# A nanobody against flagellar protein FlgN

Our target is the flagellar protein FlgN from Desulfofundulus.

Target sequence: MQELIEELVSMLKEELAALEKMAAAAEKQNAALRKNSGDSLNEVTKELEFLARQMEELKAARTRVQECAGRACGLSPGAPLAELVVALPPVPGRQEAMNLVADLRGKARELAEQVRLNNLLAQNALRFCERLLRAVAPAPAKTYLPDGAMNKGGNGPSFVDKSV

Starting nanobody, numbered sequentially along the chain: QVKLQESGGGLVQPGGSLRLSCASSVPIRKLVDVGWYRQAPGKQRELVAGIFKDGITNYADSVKGRFTISRDDAKNTVFLQMNSLTTEDTAVYYCNALLLRPRRILDYWGQGTQVTVSS

Every structure here is a computed model, so read each effect on binding as a prediction rather than a measurement.

## 1. F52L

We begin in the nanobody's CDR2, where Phe52 rests against the target's Cys68, Arg71 and Ala72. With F52L, the variant is inferior by the score to our baseline, the starting design. The model cannot place it reliably, perhaps because leucine covers less of that helix than a flat ring does.

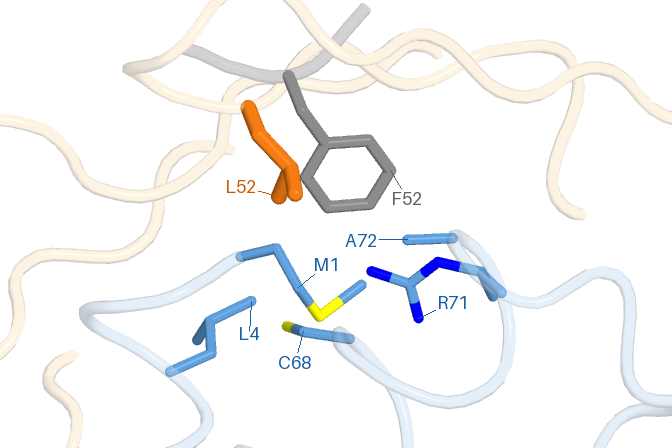
F52L near the target's Cys68, Arg71 and Ala72, with the old side chain gray, the new one orange and target residues blue. Only one of the repeated predictions is pictured each time, with dashes for its possible hydrogen bonds; the description keeps to bonds found in a majority of the models.

## 2. R103G

In CDR3, Arg103 makes a salt bridge with the target's Glu14 and a backbone hydrogen bond to its Glu7. R103G removes the side chain, and the score rates it far inferior. No dependable pose emerges. This particular design may tolerate lost contact or added flexibility poorly, but we cannot tell which matters.

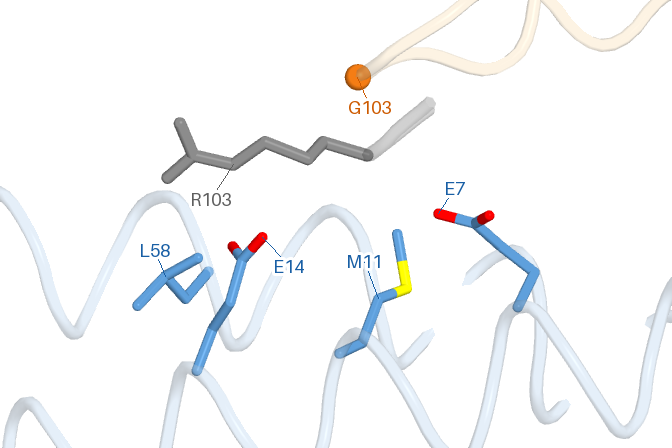
R103G overlaid on the baseline pose, near the target's Glu7 and Glu14.

## 3. N58D and I105F

Asn58 in CDR2 touches the target's Arg71, while Ile105 in CDR3 nestles against its Arg64, Val65 and Cys68. Together, N58D and I105F are far inferior by the score, and the docking is uncertain. A ring might crowd that helical surface, although the new charge could also be responsible.

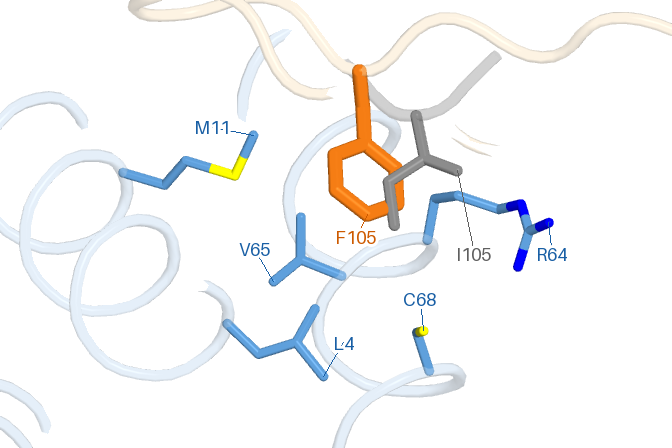
I105F beside the target's Arg64, Val65 and Cys68.

## 4. L100F

Leu100 in CDR3 lies against the target's Glu3 and Glu7. L100F keeps it hydrophobic and adds bulk. By the score, this variant is far inferior, with no trustworthy placement. Possibly a rigid ring fits poorly where leucine sits.

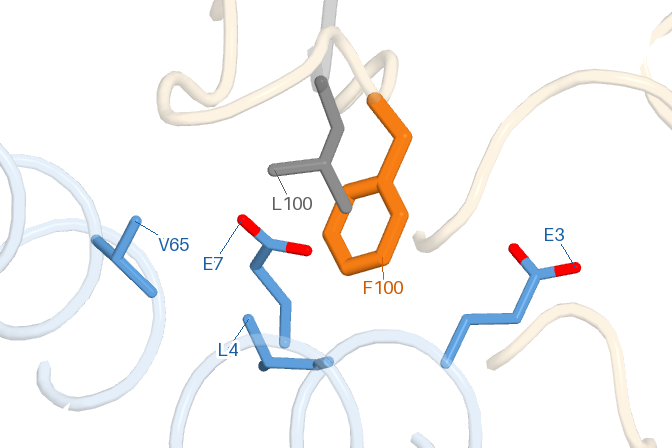
L100F near the target's Glu3, Leu4 and Glu7.

## 5. N58T, R101G and I105A

Now we combine N58T, R101G and I105A. The nanobody's Asn58 meets the target's Arg71, Arg101 only grazes its Glu7, and Ile105 covers its Arg64, Val65 and Cys68. The result is far inferior by the score, and the complex is poorly defined. Alanine may leave a gap and glycine may loosen CDR3, but the effects are entangled.

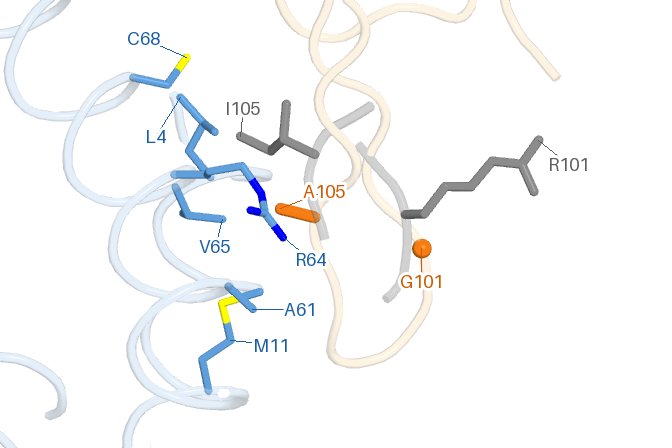
I105A and R101G with the target's Arg64, Val65 and Cys68.

## 6. V32Y, F52M and L98Y

Here V32Y, F52M and L98Y alter all three loops. Val32 in CDR1 contacts the target's Leu4, Phe52 its Cys68, Arg71 and Ala72, and Leu98 in CDR3 its Cys68. The score marks the combination far inferior, and no convincing arrangement appears. Crowding by the tyrosines and loss of the Phe52 ring are both plausible causes.

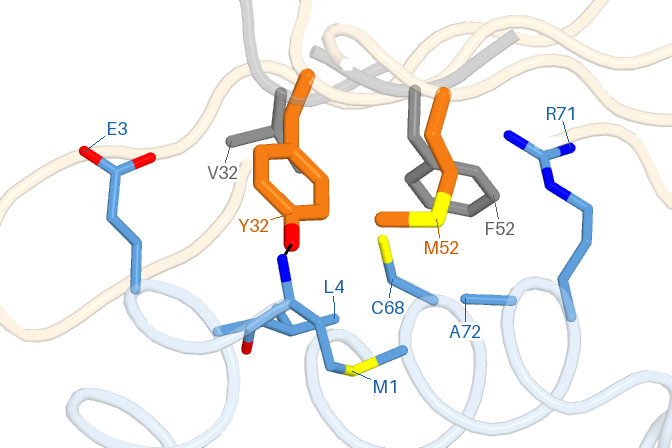
F52M and V32Y near the target's Leu4, Cys68, Arg71 and Ala72.

## 7. D107N

Asp107 in CDR3 forms a salt bridge with the target's Arg64. D107N keeps roughly the same shape and removes the charge. It proves far inferior by the score, leaving the pose unresolved. Since so little else changes, the negative charge probably matters.

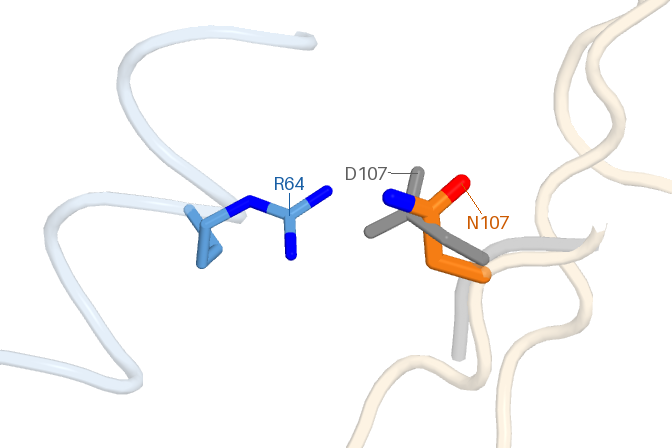
D107N overlaid on the baseline pose, beside the target's Arg64.

## 8. L100E and I105L

Next come L100E, where the nanobody touches the target's Glu3 and Glu7, and I105L, where it touches Arg64, Val65 and Cys68. By the score the pair is far inferior, and the model settles on no clear pose. A glutamate facing two target glutamates suggests repulsion, though neither mutation is tested alone.

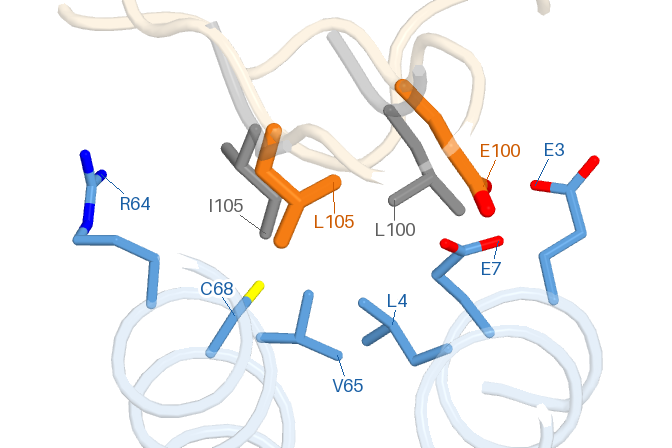
I105L and L100E overlaid on the baseline pose, near the target's Glu3, Glu7, Arg64 and Cys68.

## 9. T57I, L98D and R103H

This variant carries T57I, L98D and R103H. Thr57 in CDR2 has no lasting target contact, Leu98 touches the target's Cys68, and Arg103 engages its Glu7 and Glu14. It is superior by the score, so all three mutations enter the baseline.

Asp98 now forms a salt bridge with the target's Arg71, and the nanobody's Asn58 gains a hydrogen bond to that arginine's backbone. His103 keeps the backbone bond to the target's Glu7 and hydrogen-bonds to Glu14, while Ile57 still makes no steady contact. Better pairing with Arg71 is an attractive explanation, but no mutation can claim the credit yet.

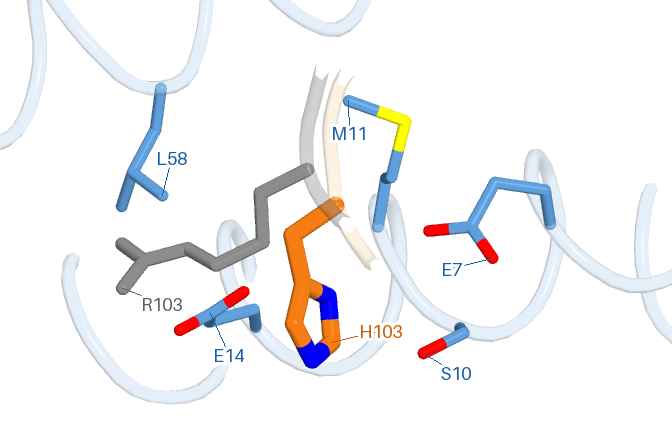
R103H beside the target's Glu7, Met11 and Glu14.

## 10. R104L and I105Y

In CDR3, Arg104 only brushes the target's Glu7 and Met11, and Ile105 sits on its Arg64, Val65 and Cys68. R104L with I105Y comes out far inferior by the score, without a credible pose. Both variants with a ring at 105 have now fared badly, hinting at limited room, though each carries another mutation.

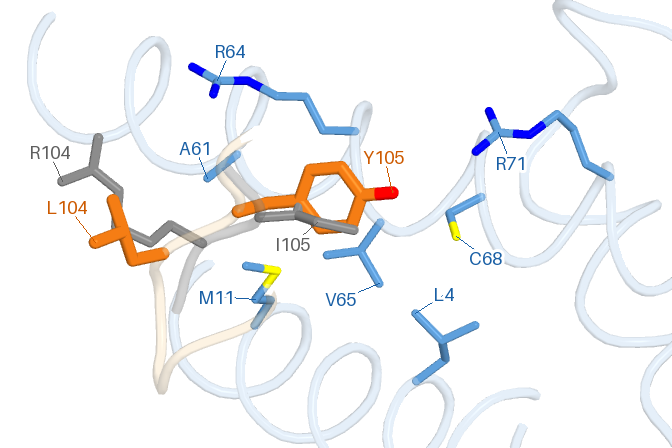
I105Y and R104L near the target's Met11, Arg64, Val65 and Cys68.

## 11. F52V

In this baseline, the nanobody's Phe52 contacts the target's Arg71 and Ala72. F52V is far inferior by the score, and its placement is doubtful. Valine is shorter still than leucine, which supports the idea that this site needs a broad side chain.

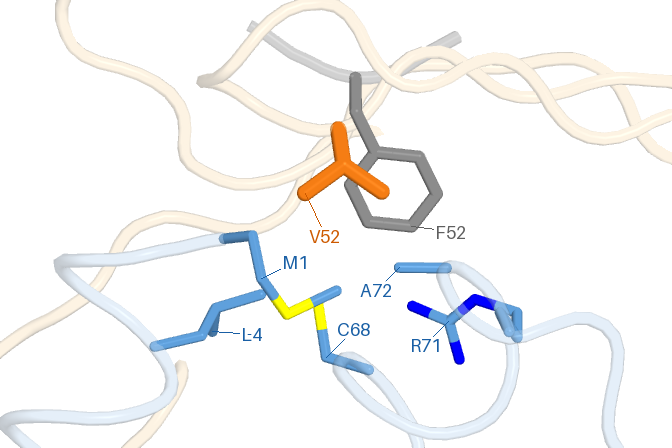
F52V near the target's Cys68, Arg71 and Ala72.

## 12. I56Q, N58D and I105V

Consider I56Q, N58D and I105V. In CDR2, Ile56 leans on the target's Ala72 and Asn58 bonds to the backbone of its Arg71, while Ile105 lies over its Arg64, Val65 and Cys68. The score finds this variant far inferior, and no firm pose results. Aspartate cannot donate a hydrogen bond as asparagine can, and the other mutations reduce hydrophobic surface, so any could contribute.

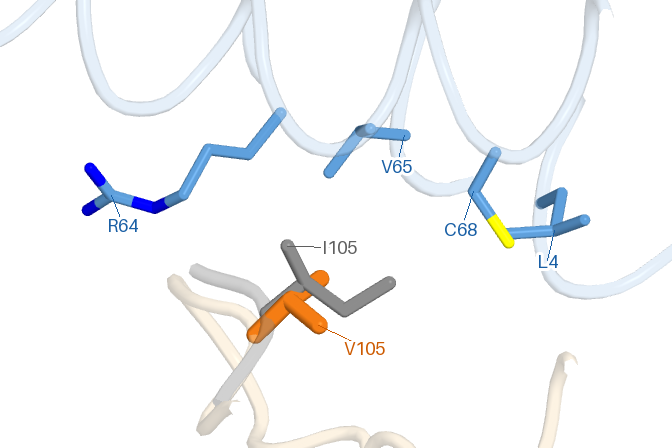
I105V overlaid on the baseline pose, near the target's Arg64, Val65 and Cys68.

## 13. H103L and I105V

The nanobody's His103 hydrogen-bonds to the target's Glu7 and Glu14, and Ile105 contacts its Arg64, Val65 and Cys68. With H103L and I105V, we get a variant far inferior by the score and an unreliable model. Leucine may suit the acidic surroundings poorly, or valine may be too short.

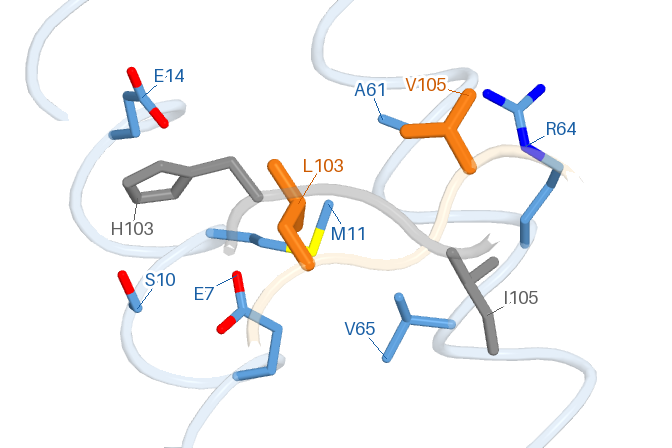
H103L and I105V overlaid on the baseline pose, near the target's Glu7, Glu14, Arg64 and Val65.

## 14. F52L, D98L and R101L

F52L, D98L and R101L introduce three leucines. Phe52 touches the target's Arg71 and Ala72, Asp98 pairs with its Arg71, and Arg101 skims its Glu7. By the score, the trio is far inferior, and the orientation is unclear. F52L was already unfavorable alone, and removing a salt bridge may add to the cost.

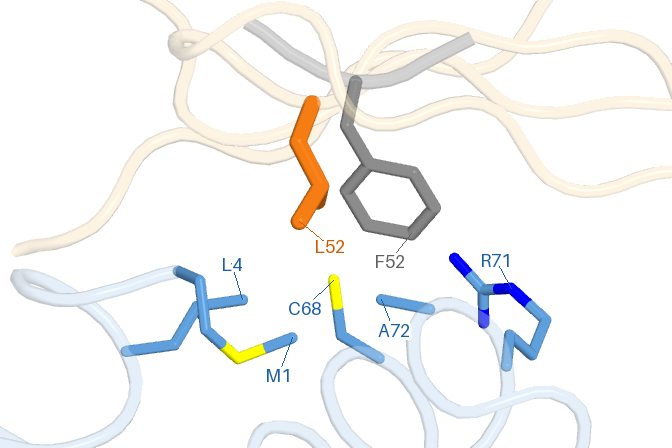
F52L among the target's Leu4, Cys68, Arg71 and Ala72.

## 15. H103G

H103G removes the nanobody side chain that touches and hydrogen-bonds to the target's Glu14. This variant is superior by the score and becomes the baseline. Gly103 retains only the backbone bond to the target's Glu7, so added contacts do not explain the gain.

Recall that glycine here was far inferior in the starting design. The two glycine variants differ only by T57I and L98D, so that pair changes what position 103 tolerates. Perhaps Asp98 anchors the loop enough for flexibility to help.

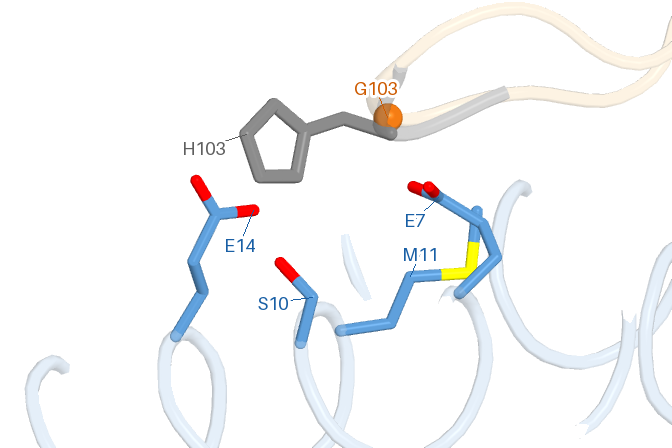
H103G near the target's Glu7, Met11 and Glu14.

## 16. F52P and D54N

Back in CDR2, Phe52 meets the target's Arg71 and Ala72, and Asp54 hydrogen-bonds to the backbone of its Met1. F52P with D54N ranks far inferior by the score, with no believable docking. Proline removes the aromatic surface and may distort the loop, but we cannot separate that from the lost charge.

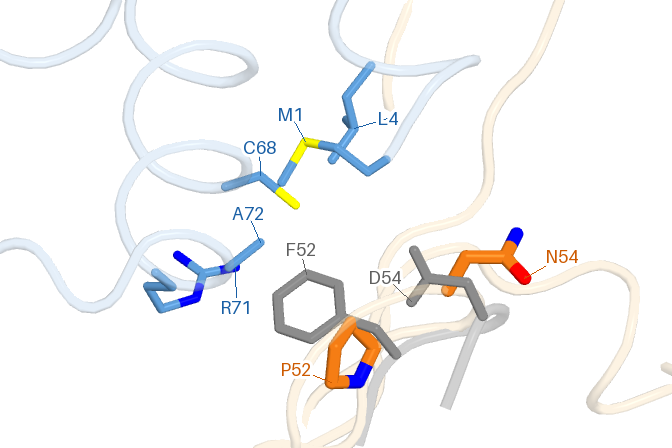
F52P and D54N overlaid on the baseline pose, near the target's Met1, Arg71 and Ala72.

## 17. G103R

The nanobody's Gly103 bonds through its backbone to the target's Glu7, and G103R restores the original arginine. The score judges it inferior. Yet the backbone bond remains, and the packing and salt bridge with the target's Glu14 return. More contacts need not mean a better design, and here glycine's freedom may be worth more.

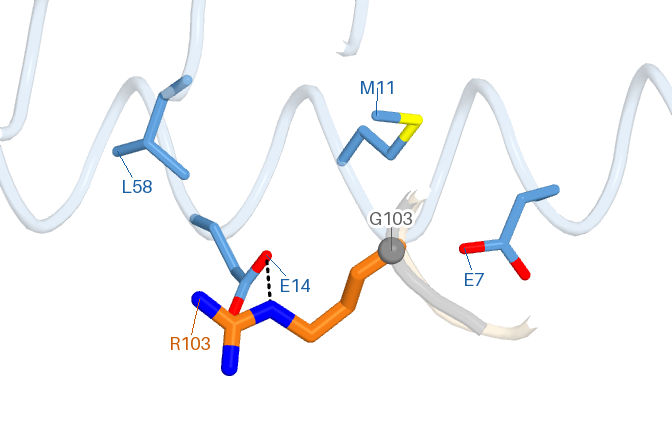
G103R beside the target's Glu7, Met11 and Glu14.

## 18. D33E and I105L

Asp33 in CDR1 forms a salt bridge with the target's Arg71, and Ile105 rests on its Arg64, Val65 and Cys68. D33E with I105L is superior by the score, and we keep both. Glu33 preserves the bridge and now also packs against Arg71, plausibly through its extra reach. Leu105 touches the same residues as isoleucine did. We cannot divide the credit, but leucine's acceptance here points toward L100E as the trouble in variant 8.

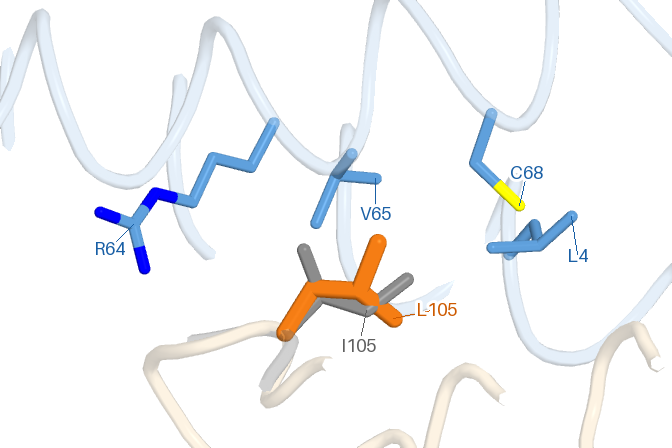
I105L against the target's Arg64, Val65 and Cys68.

## What FlgN wants from a binder

Our best design carries D33E, T57I, L98D, R103G and I105L. It is far superior to the start by the score, and its interface is modelled with confidence.

Final nanobody: QVKLQESGGGLVQPGGSLRLSCASSVPIRKLVEVGWYRQAPGKQRELVAGIFKDGIINYADSVKGRFTISRDDAKNTVFLQMNSLTTEDTAVYYCNADLLRPGRLLDYWGQGTQVTVSS

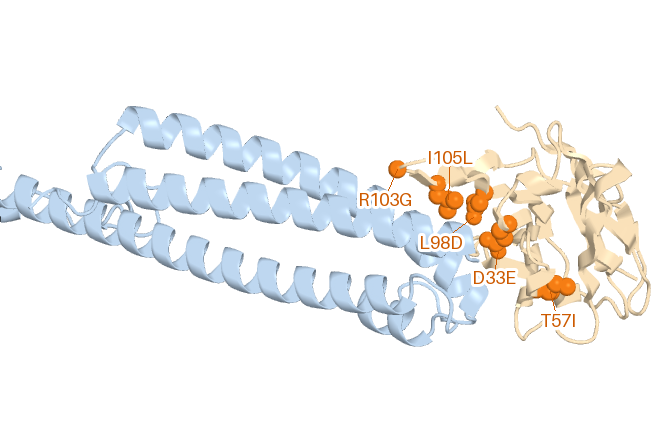
The whole final complex, with the target pale blue, the nanobody pale orange and side chains that differ from the start as orange spheres.

The predictions favor surrounding the target's Arg71. The nanobody offers it acids at 33 and 98, packing from Phe52 and framework Leu47, and a backbone-directed hydrogen bond from Asn58. Along that helix, Ile56 covers the target's Ala72, and a medium aliphatic side chain at 105, leucine or isoleucine, covers its Arg64, Val65 and Cys68.

Near the target's N-terminus, the nanobody's Val32 and Leu100 cover Leu4, Lys53 pairs with Glu3, and Asp54 bonds to the backbone of Met1. Position 103 reaches the target's Glu7 through its backbone, and glycine is favored there only with Ile57 and Asp98 present.

The predictions argue against shrinking the nanobody's Phe52, putting a ring at 100, or neutralizing Asp107, although its bridge to the target's Arg64 is not among the final modelled contacts. Less certainly, because these come only in combinations, they disfavor an acid at 58 or 100 and an aromatic or smaller side chain at 105.